# Tuning a helical minibinder against a DUF5615 protein

The target is a DUF5615 domain-containing protein from a Chloroflexota bacterium; the sequence used may be a single domain of it. The site spans a helix bearing both charged and hydrophobic side chains, together with neighbouring strands and loops.

Target sequence: MRLLLDEQQDPAIAQSLRKEGLDVIAVAERPELREISDADVLAAAIADRRAVVTEDVRDFTVLHRRFLEQGRTHYGIVFTSRTRLPRHKAGRRALLAALRSMLGTHESEDALRDQLIWLG

Starting binder, 65 residues: MESDEEEIFRVAVEAYRIMRRLPPGSPGARRAREQAESALRALESYDPEAGRRREREYERIAAAQ

A model of the two together, with the target as the first chain:
């Protein structure tokens, strides 16, 4: 499984997971992906066969429904919550652990195809 | 005011409606059914009580179709 963390996620999380050999990138690490729409983030993830990790449930659910209507596919949308995984030190550690566990359980890039998953 | 629970539930209902518009047993209909079920599982994983409540609501909507 390969991940793209959207712009609200700390790029240090992606860097830490890559040091463990896990294929994770962040929008914040890529100048060409900064300040683009959520639709463009999802498109970039699809082009690179990645699931998207985001806190923006509303916008990505709307995009998912459009894909349903159009018969299009994606590699998964993973939701996180600041309520359950806050950005402070302990929450960042919990998010990193949750992503590590998910990546270790789902090895195929198709593992989350067309799914909405709630992380945590 | 719309909650994250409601947004994900709307996915399940929309997927069901798409399934009903497609030929029975078609690959598209099977995929739409699976997406409805995946959305309901996501709700139950997030909040088991909300997930059970929404599954019952989903069944009522499907039965009314």
């Amino acid at each position: 499984m390969r991940l793209l963390l959207d712009e609200q996620q700390d790029p240090a999380i992606a860097q830490s997971l890559r040091k463990e050999g896990l294929d994770v990138i962040a929008v914040a690490e890529r100048p060409e992906l900064r300040e683009i729409s959520d639709a463009d983030v999802l498109a970039a993830a699809i082009a690179d066969r990645r699931a998207v990790v985001t806190e923006d449930v509303r916008d990505f659910t709307v995009l998912h429904r459009r894909f349903l209507e159009q018969g299009r596919t994606h590699y998964g949308i993973v939701f996180t919550s600041r309520t359950r995984l806050p950005r402070h030190k302990a929450g960042r550690r919990a998010l990193l652990a949750a992503l590590r566990s998910m990546l270790g359980t789902h090895e195929s890039e198709d593992a989350l195809r067309d799914q909405l998953i709630w992380l945590g | 005011m719309e909650s994250d629970e409601e947004e994900i539930f709307r996915v399940a209902v929309e997927a069901y409606r798409i399934m009903r518009r497609l030929p029975p047993g078609s690959p598209g209909a099977r995929r739409a059914r699976e997406q409805a079920e995946s959305a309901l599982r996501a709700l139950e994983s997030y909040d088991p009580e909300a997930g059970r409540r929404r599954e019952r609501e989903y069944e009522r909507i499907a039965a009314a179709q």

All structures and binding effects described here are computed, not measured. Each mutant is made from, and compared with, the best design so far, called the template.

## The binder's N-terminus and first two helices

Problem 1. In the model, do V11R and A42Q together tighten or loosen the complex?

Solution. They loosen it. Small hydrophobic side chains in binder helices 1 and 2 become longer and polar. Neither design docks reliably, so contacts cannot explain the loss or assign it to either mutation.

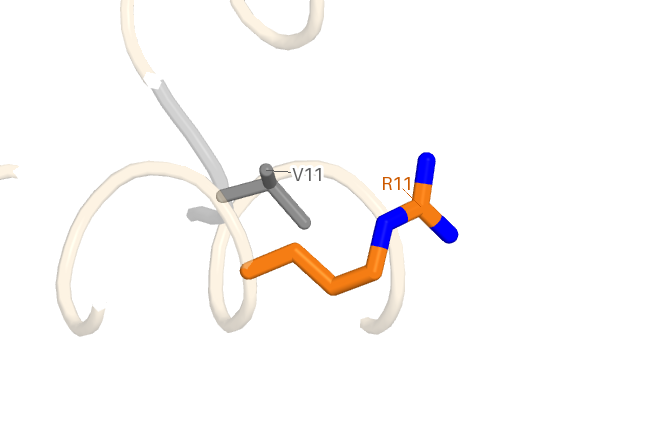
V11R, with the old binder laid onto the new pose: old side chain gray, new one orange, and no target residue (blue in other close-ups) near enough to draw. Dashes in these pictures mark polar contacts in a single prediction; the text goes by what most predictions agree on, which may be fewer bonds.

Problem 2. If the E2Q mutant were built, would it outbind the template?

Solution. Probably not; they are predicted to be about even. The binder's N-terminal loop loses a negative charge, and the binding mode remains uncertain.

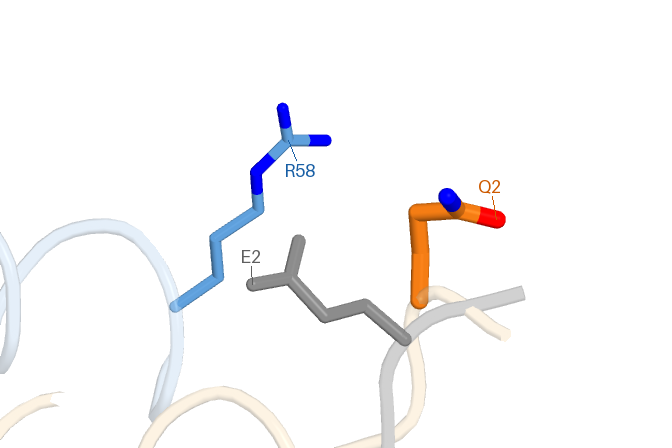
E2Q with target Arg58.

Problem 3. Does I18V leave less predicted affinity than the template has?

Solution. No, about the same. The shorter side chain on helix 1 rests against target Arg65 and Leu68, but the template offers no dependable pose for comparison.

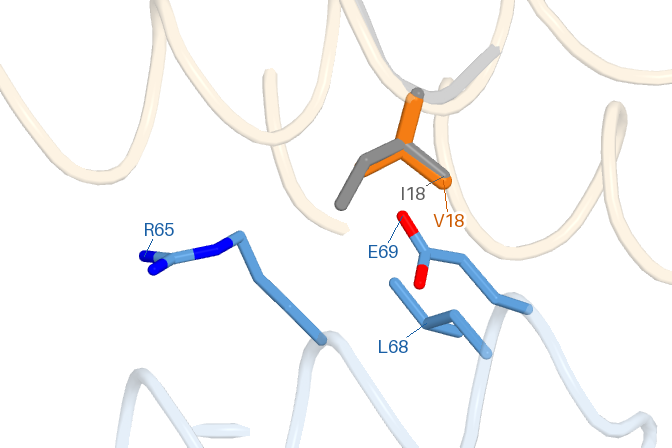
I18V with target Arg65, Leu68 and Glu69, the old binder laid onto the new pose.

Problem 4. Does R31K tighten or loosen the modelled complex?

Solution. Neither to any clear degree. This helix 2 mutation keeps the positive charge, and neither version settles on the target convincingly.

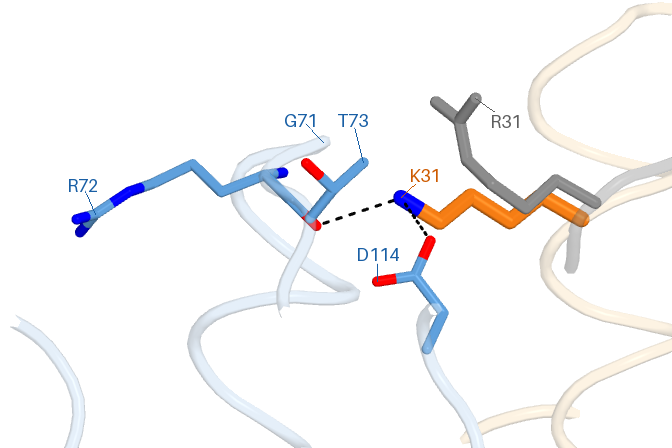
R31K with target Gly71, Arg72, Thr73 and Asp114.

Problem 5. Would a V11E mutant beat the template at binding?

Solution. Probably not; the model puts them level. Neither has a trustworthy pose, so the tie says little about whether an interface would tolerate charge here. The starting design remains the template.

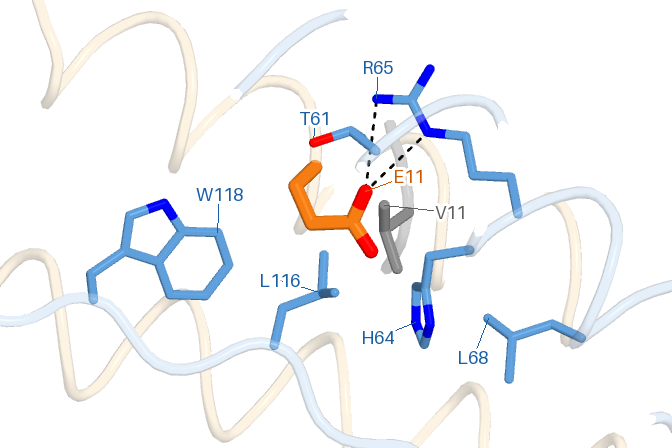
V11E with target Thr61, His64, Arg65 and Leu116.

## The end of helix 2 and the face of helix 1

Problem 6. Does the Y46M mutant retain less predicted affinity than the template?

Solution. No, it holds far more and becomes the template. The binder now takes a definite pose, with its Met46 against target Trp118. A flexible, hydrophobic methionine plausibly adapts to the indole ring where a rigid tyrosine cannot.

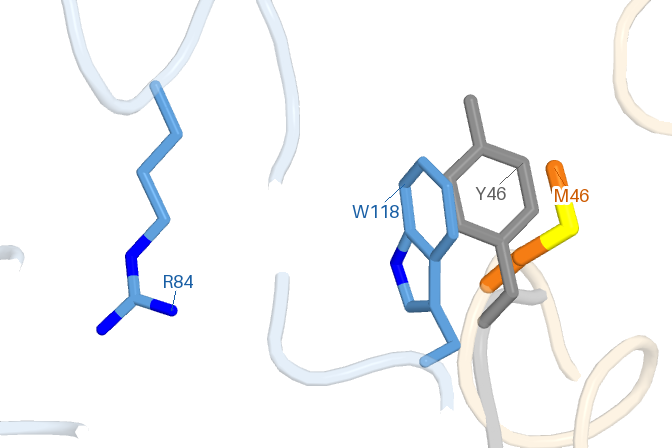
Y46M with target Arg84 and Trp118.

Problem 7. In the model, does M46F tighten or loosen the complex?

Solution. It loosens it greatly. Phenylalanine still meets target Trp118 and adds packing and a backbone hydrogen bond with target Arg84. Elsewhere, binder Ile8 gains Trp118, but binder Ser45 loses it and binder Ala15 leaves target Leu68. With tyrosine also faring poorly, an aromatic ring here seems to disturb the wider fit.

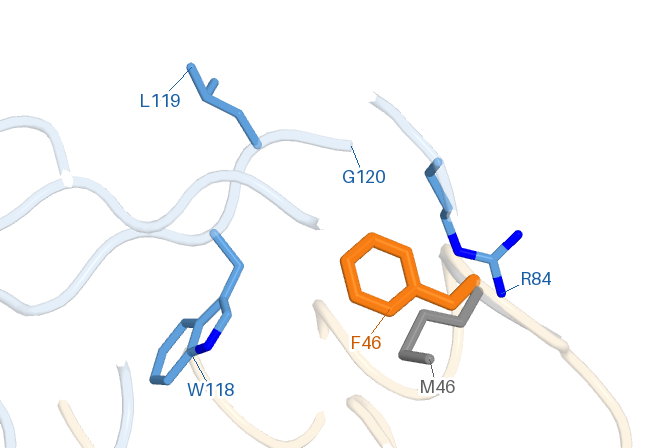
M46F with target Arg84 and Trp118, the old binder laid onto the new pose.

Problem 8. If built, would E14K bind better than the template?

Solution. Probably not; a tie is predicted. On binder helix 1, Glu14 forms a salt bridge with target Arg65, whereas lysine pairs with target Glu69. Having both charges within reach may explain why either serves. The template keeps Glu14.

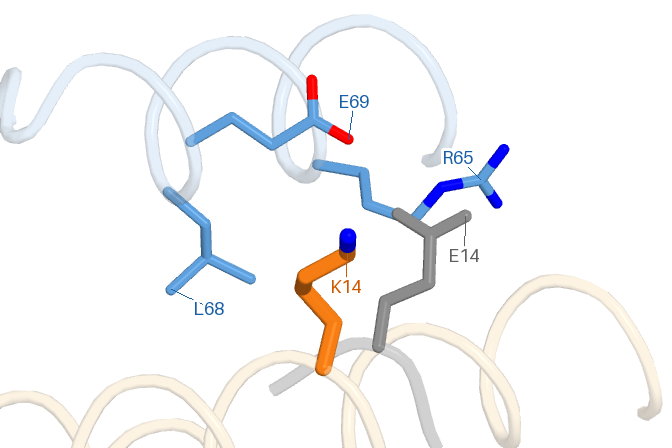
E14K with target Arg65, Leu68 and Glu69.

Problem 9. Do V11Q and Q35W together leave less computed affinity?

Solution. Yes, far less. Binder Val11 nestles among target Thr61, His64, Arg65 and Leu116. Glutamine instead hydrogen-bonds to Thr61 and touches target Trp118, while binder position 35, now tryptophan, leaves target Asp114 for the valine's former partners. The pose shifts, apparently for the worse, though neither mutation can be singled out.

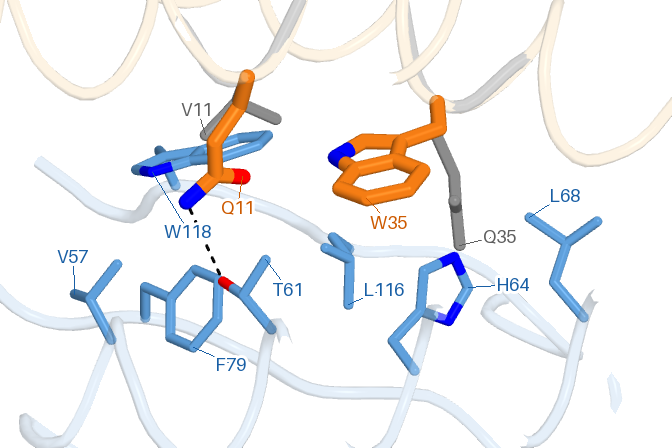
V11Q and Q35W with target Thr61, His64, Leu116 and Trp118, the old binder laid onto the new pose.

Problem 10. Does S45L make the modelled complex tighter or looser?

Solution. Looser. Both serine and leucine lie against target Trp118 from helix 2, so the contacts do not explain the difference. There may simply be little room for extra bulk.

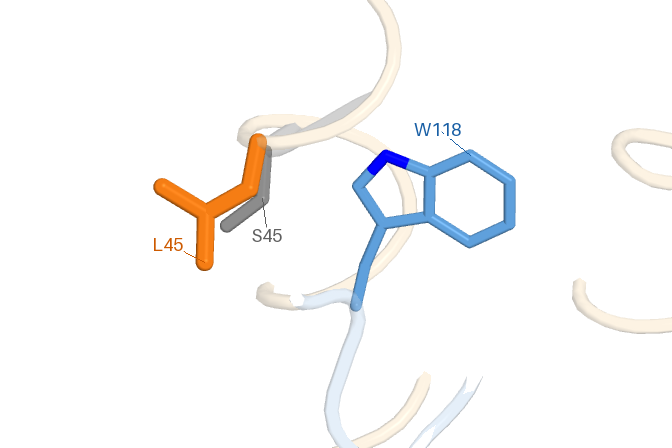
S45L with target Trp118.

Problem 11. Would an A15V mutant outbind the template?

Solution. Probably not; it is predicted to fall far short. Binder Ala15 sits against target Leu68, and with valine the model no longer places the binder reliably. A branched side chain probably crowds this close approach, and valine also suits helices less well.

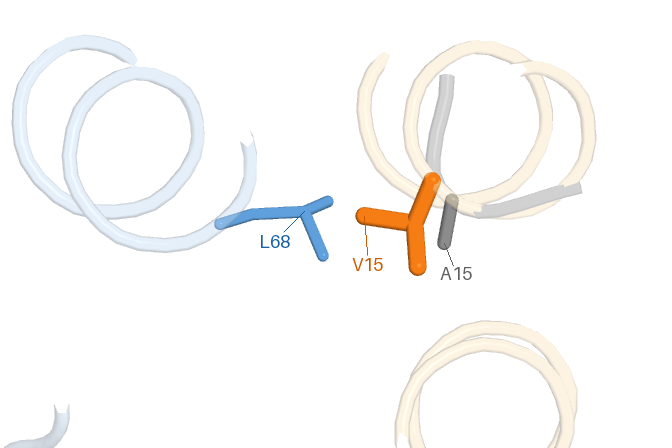
A15V with target Leu68, the mutant laid onto the template's pose.

## The N-terminal edge and the target's strands

Problem 12. Does the E2P mutant retain less predicted affinity than the template?

Solution. No, it holds more, and E2P joins Y46M in the template. Binder Glu2 has no lasting target contact, and proline only grazes target Arg58, which hardly explains the gain. Proline may help by restricting the loop ahead of helix 1.

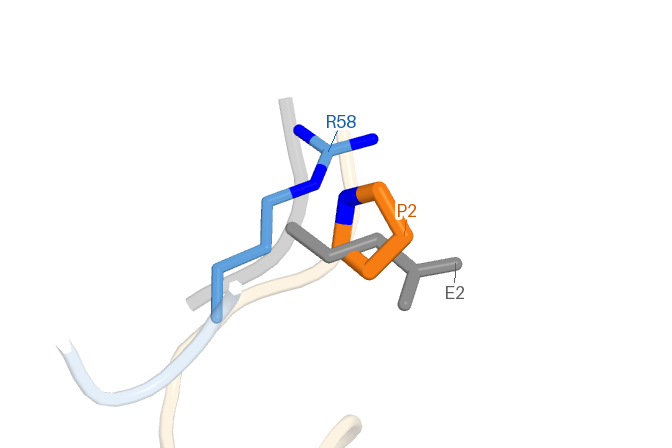
E2P with target Arg58.

Problem 13. In the model, does S38Q tighten or loosen the complex?

Solution. It loosens it. Either residue on helix 2 touches target Gln115 and hydrogen-bonds to the backbone of target Leu116. However, binder Ile8 and Ser45 lose target Phe79 and Trp118, respectively. Making that bond with a longer side chain may hold the binder away from the strands.

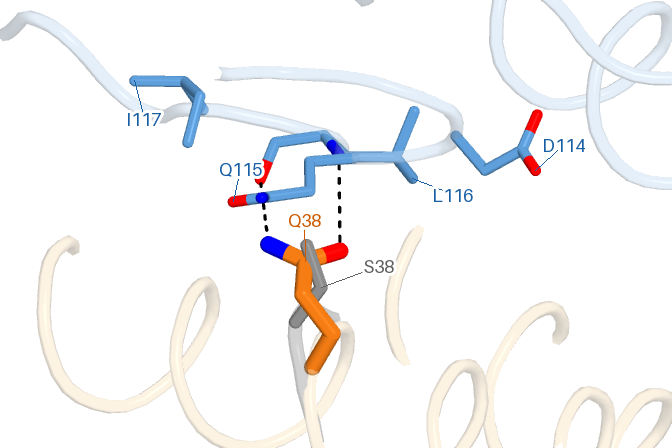
S38Q with target Asp114, Gln115, Leu116 and Ile117.

Problem 14. If V11D were built, would it beat the template at binding?

Solution. Probably not; the model puts it far behind. Aspartate forms a salt bridge with target Arg65 but lacks valine's contacts with target His64 and Leu116, and binder Ala15 loses target Leu68. The ion pair likely fails to repay the cost of burying a charge. The earlier V11E tie arose in a template with no settled interface to lose.

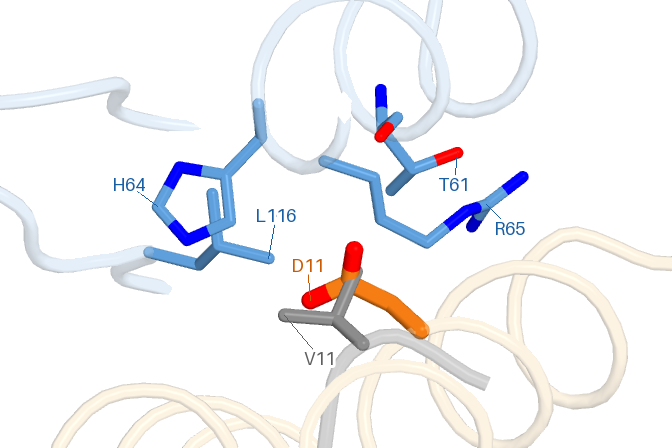
V11D with target Thr61, His64, Arg65 and Leu116.

Problem 15. Does D4F leave the binder with less predicted affinity?

Solution. Yes, much less. Early in binder helix 1, Asp4 touches target Val57 and forms a salt bridge with target Arg82. Phenylalanine gives up that bridge and reaches target Phe79, Thr80, Ser81 and Trp118. The pose shifts, taking binder Ile8 off Val57 and Phe79, so the ring seems to gain its contacts at its neighbours' expense.

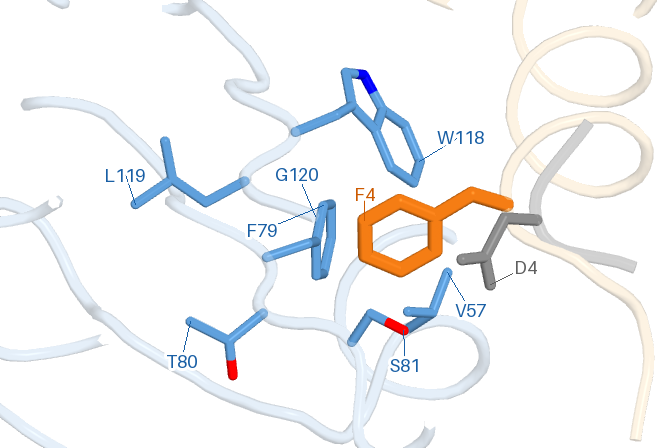
D4F with target Val57, Phe79 and Trp118, the old binder laid onto the new pose.

## The middle of the interface and helix 3

Problem 16. Do V11S and A42L together tighten or loosen the modelled complex?

Solution. They loosen it sharply. Serine hydrogen-bonds to target His64 but drops valine's packing with target Thr61 and Leu116. Binder Ala42 only brushes target Leu116 and Trp118, whereas leucine presses on both and on target Phe79 and Ile117. Lost packing at position 11, crowding at 42, or both could be responsible.

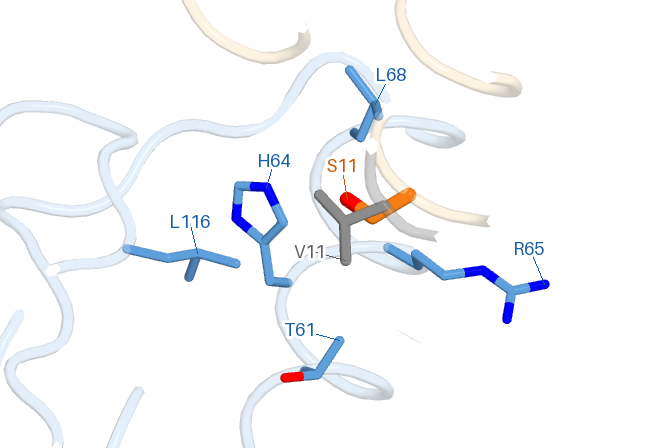
V11S with target Thr61, His64, Arg65 and Leu116.

Problem 17. Would a mutant carrying Q35I and E55R outbind the template?

Solution. Most likely, according to the model, and both mutations are carried forward. Isoleucine keeps glutamine's contact with target Asp114 and adds hydrophobic packing on target Leu68. Binder Ile8 trades target Phe79 for Leu116, while binder Val11 loses target Thr61 and Leu116. Position 55, on helix 3, makes no persistent target contact before or after. Q35I therefore offers the more visible explanation, but neither mutation is tested alone.

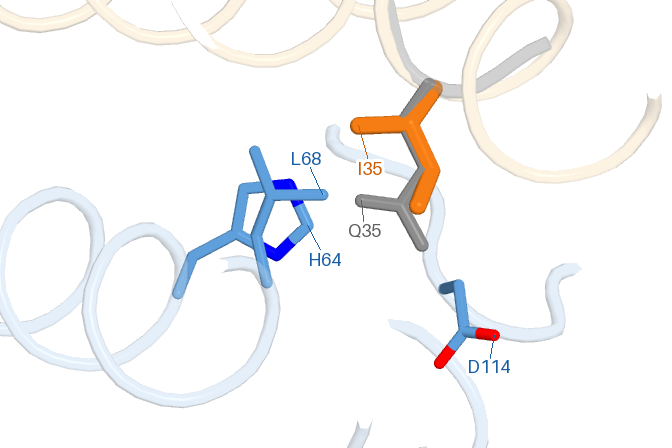
Q35I with target His64, Leu68 and Asp114.

## The interface as a whole

The best design carries E2P, Q35I, Y46M and E55R. It has a confidently modelled interface and is predicted to bind far better than the start.

Its sequence: MPSDEEEIFRVAVEAYRIMRRLPPGSPGARRAREIAESALRALESMDPEAGRRRRREYERIAAAQ

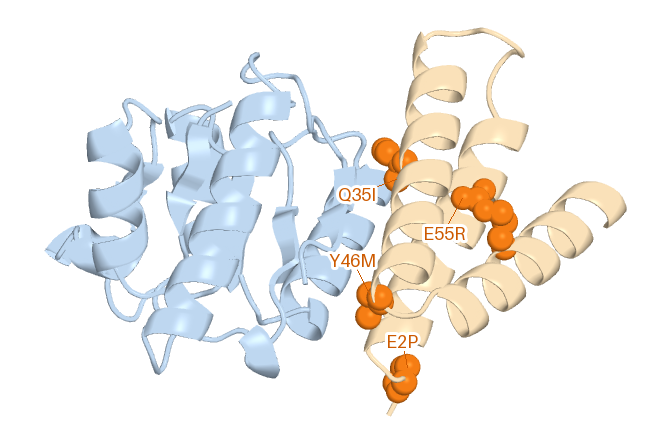
The whole final complex, with the target pale blue, the binder pale orange and side chains that differ from the start as orange spheres.

Along the target's helix, the predictions favor compact hydrophobic side chains on binder helix 1: Ile8 against target Val57 and nearby Leu116, Val11 against target His64 and Arg65, and Ala15 and Ile18 against target Leu68. Charges border this patch, with binder Glu7 pairing with target Arg58 and Arg65, and binder Glu14 with Arg65, although lysine does about as well at 14. At the binder's N-terminal end, proline is favored at 2, where its backbone hydrogen-bonds to target Arg58 in the final model, and aspartate is preferred to phenylalanine at 4.

Along the target's strands and loops, the favored design uses helix 2. Binder Arg31 pairs with target Asp114, binder Ile35 spans target Asp114 and Leu68, and the binder's short Ser38 bonds to the backbone of target Leu116. Target Trp118 is best met by a small serine at 45 and a flexible methionine at 46.

The predictions argue against aromatic rings at binder positions 4 and 46, extra bulk at 15, 38 and 45, and aspartate at 11. Other polar residues at 11 and larger ones at 42 are also suspect, though their losses appear only in double mutants. A new local contact tends to be a poor trade when it unseats the rest of the modelled interface.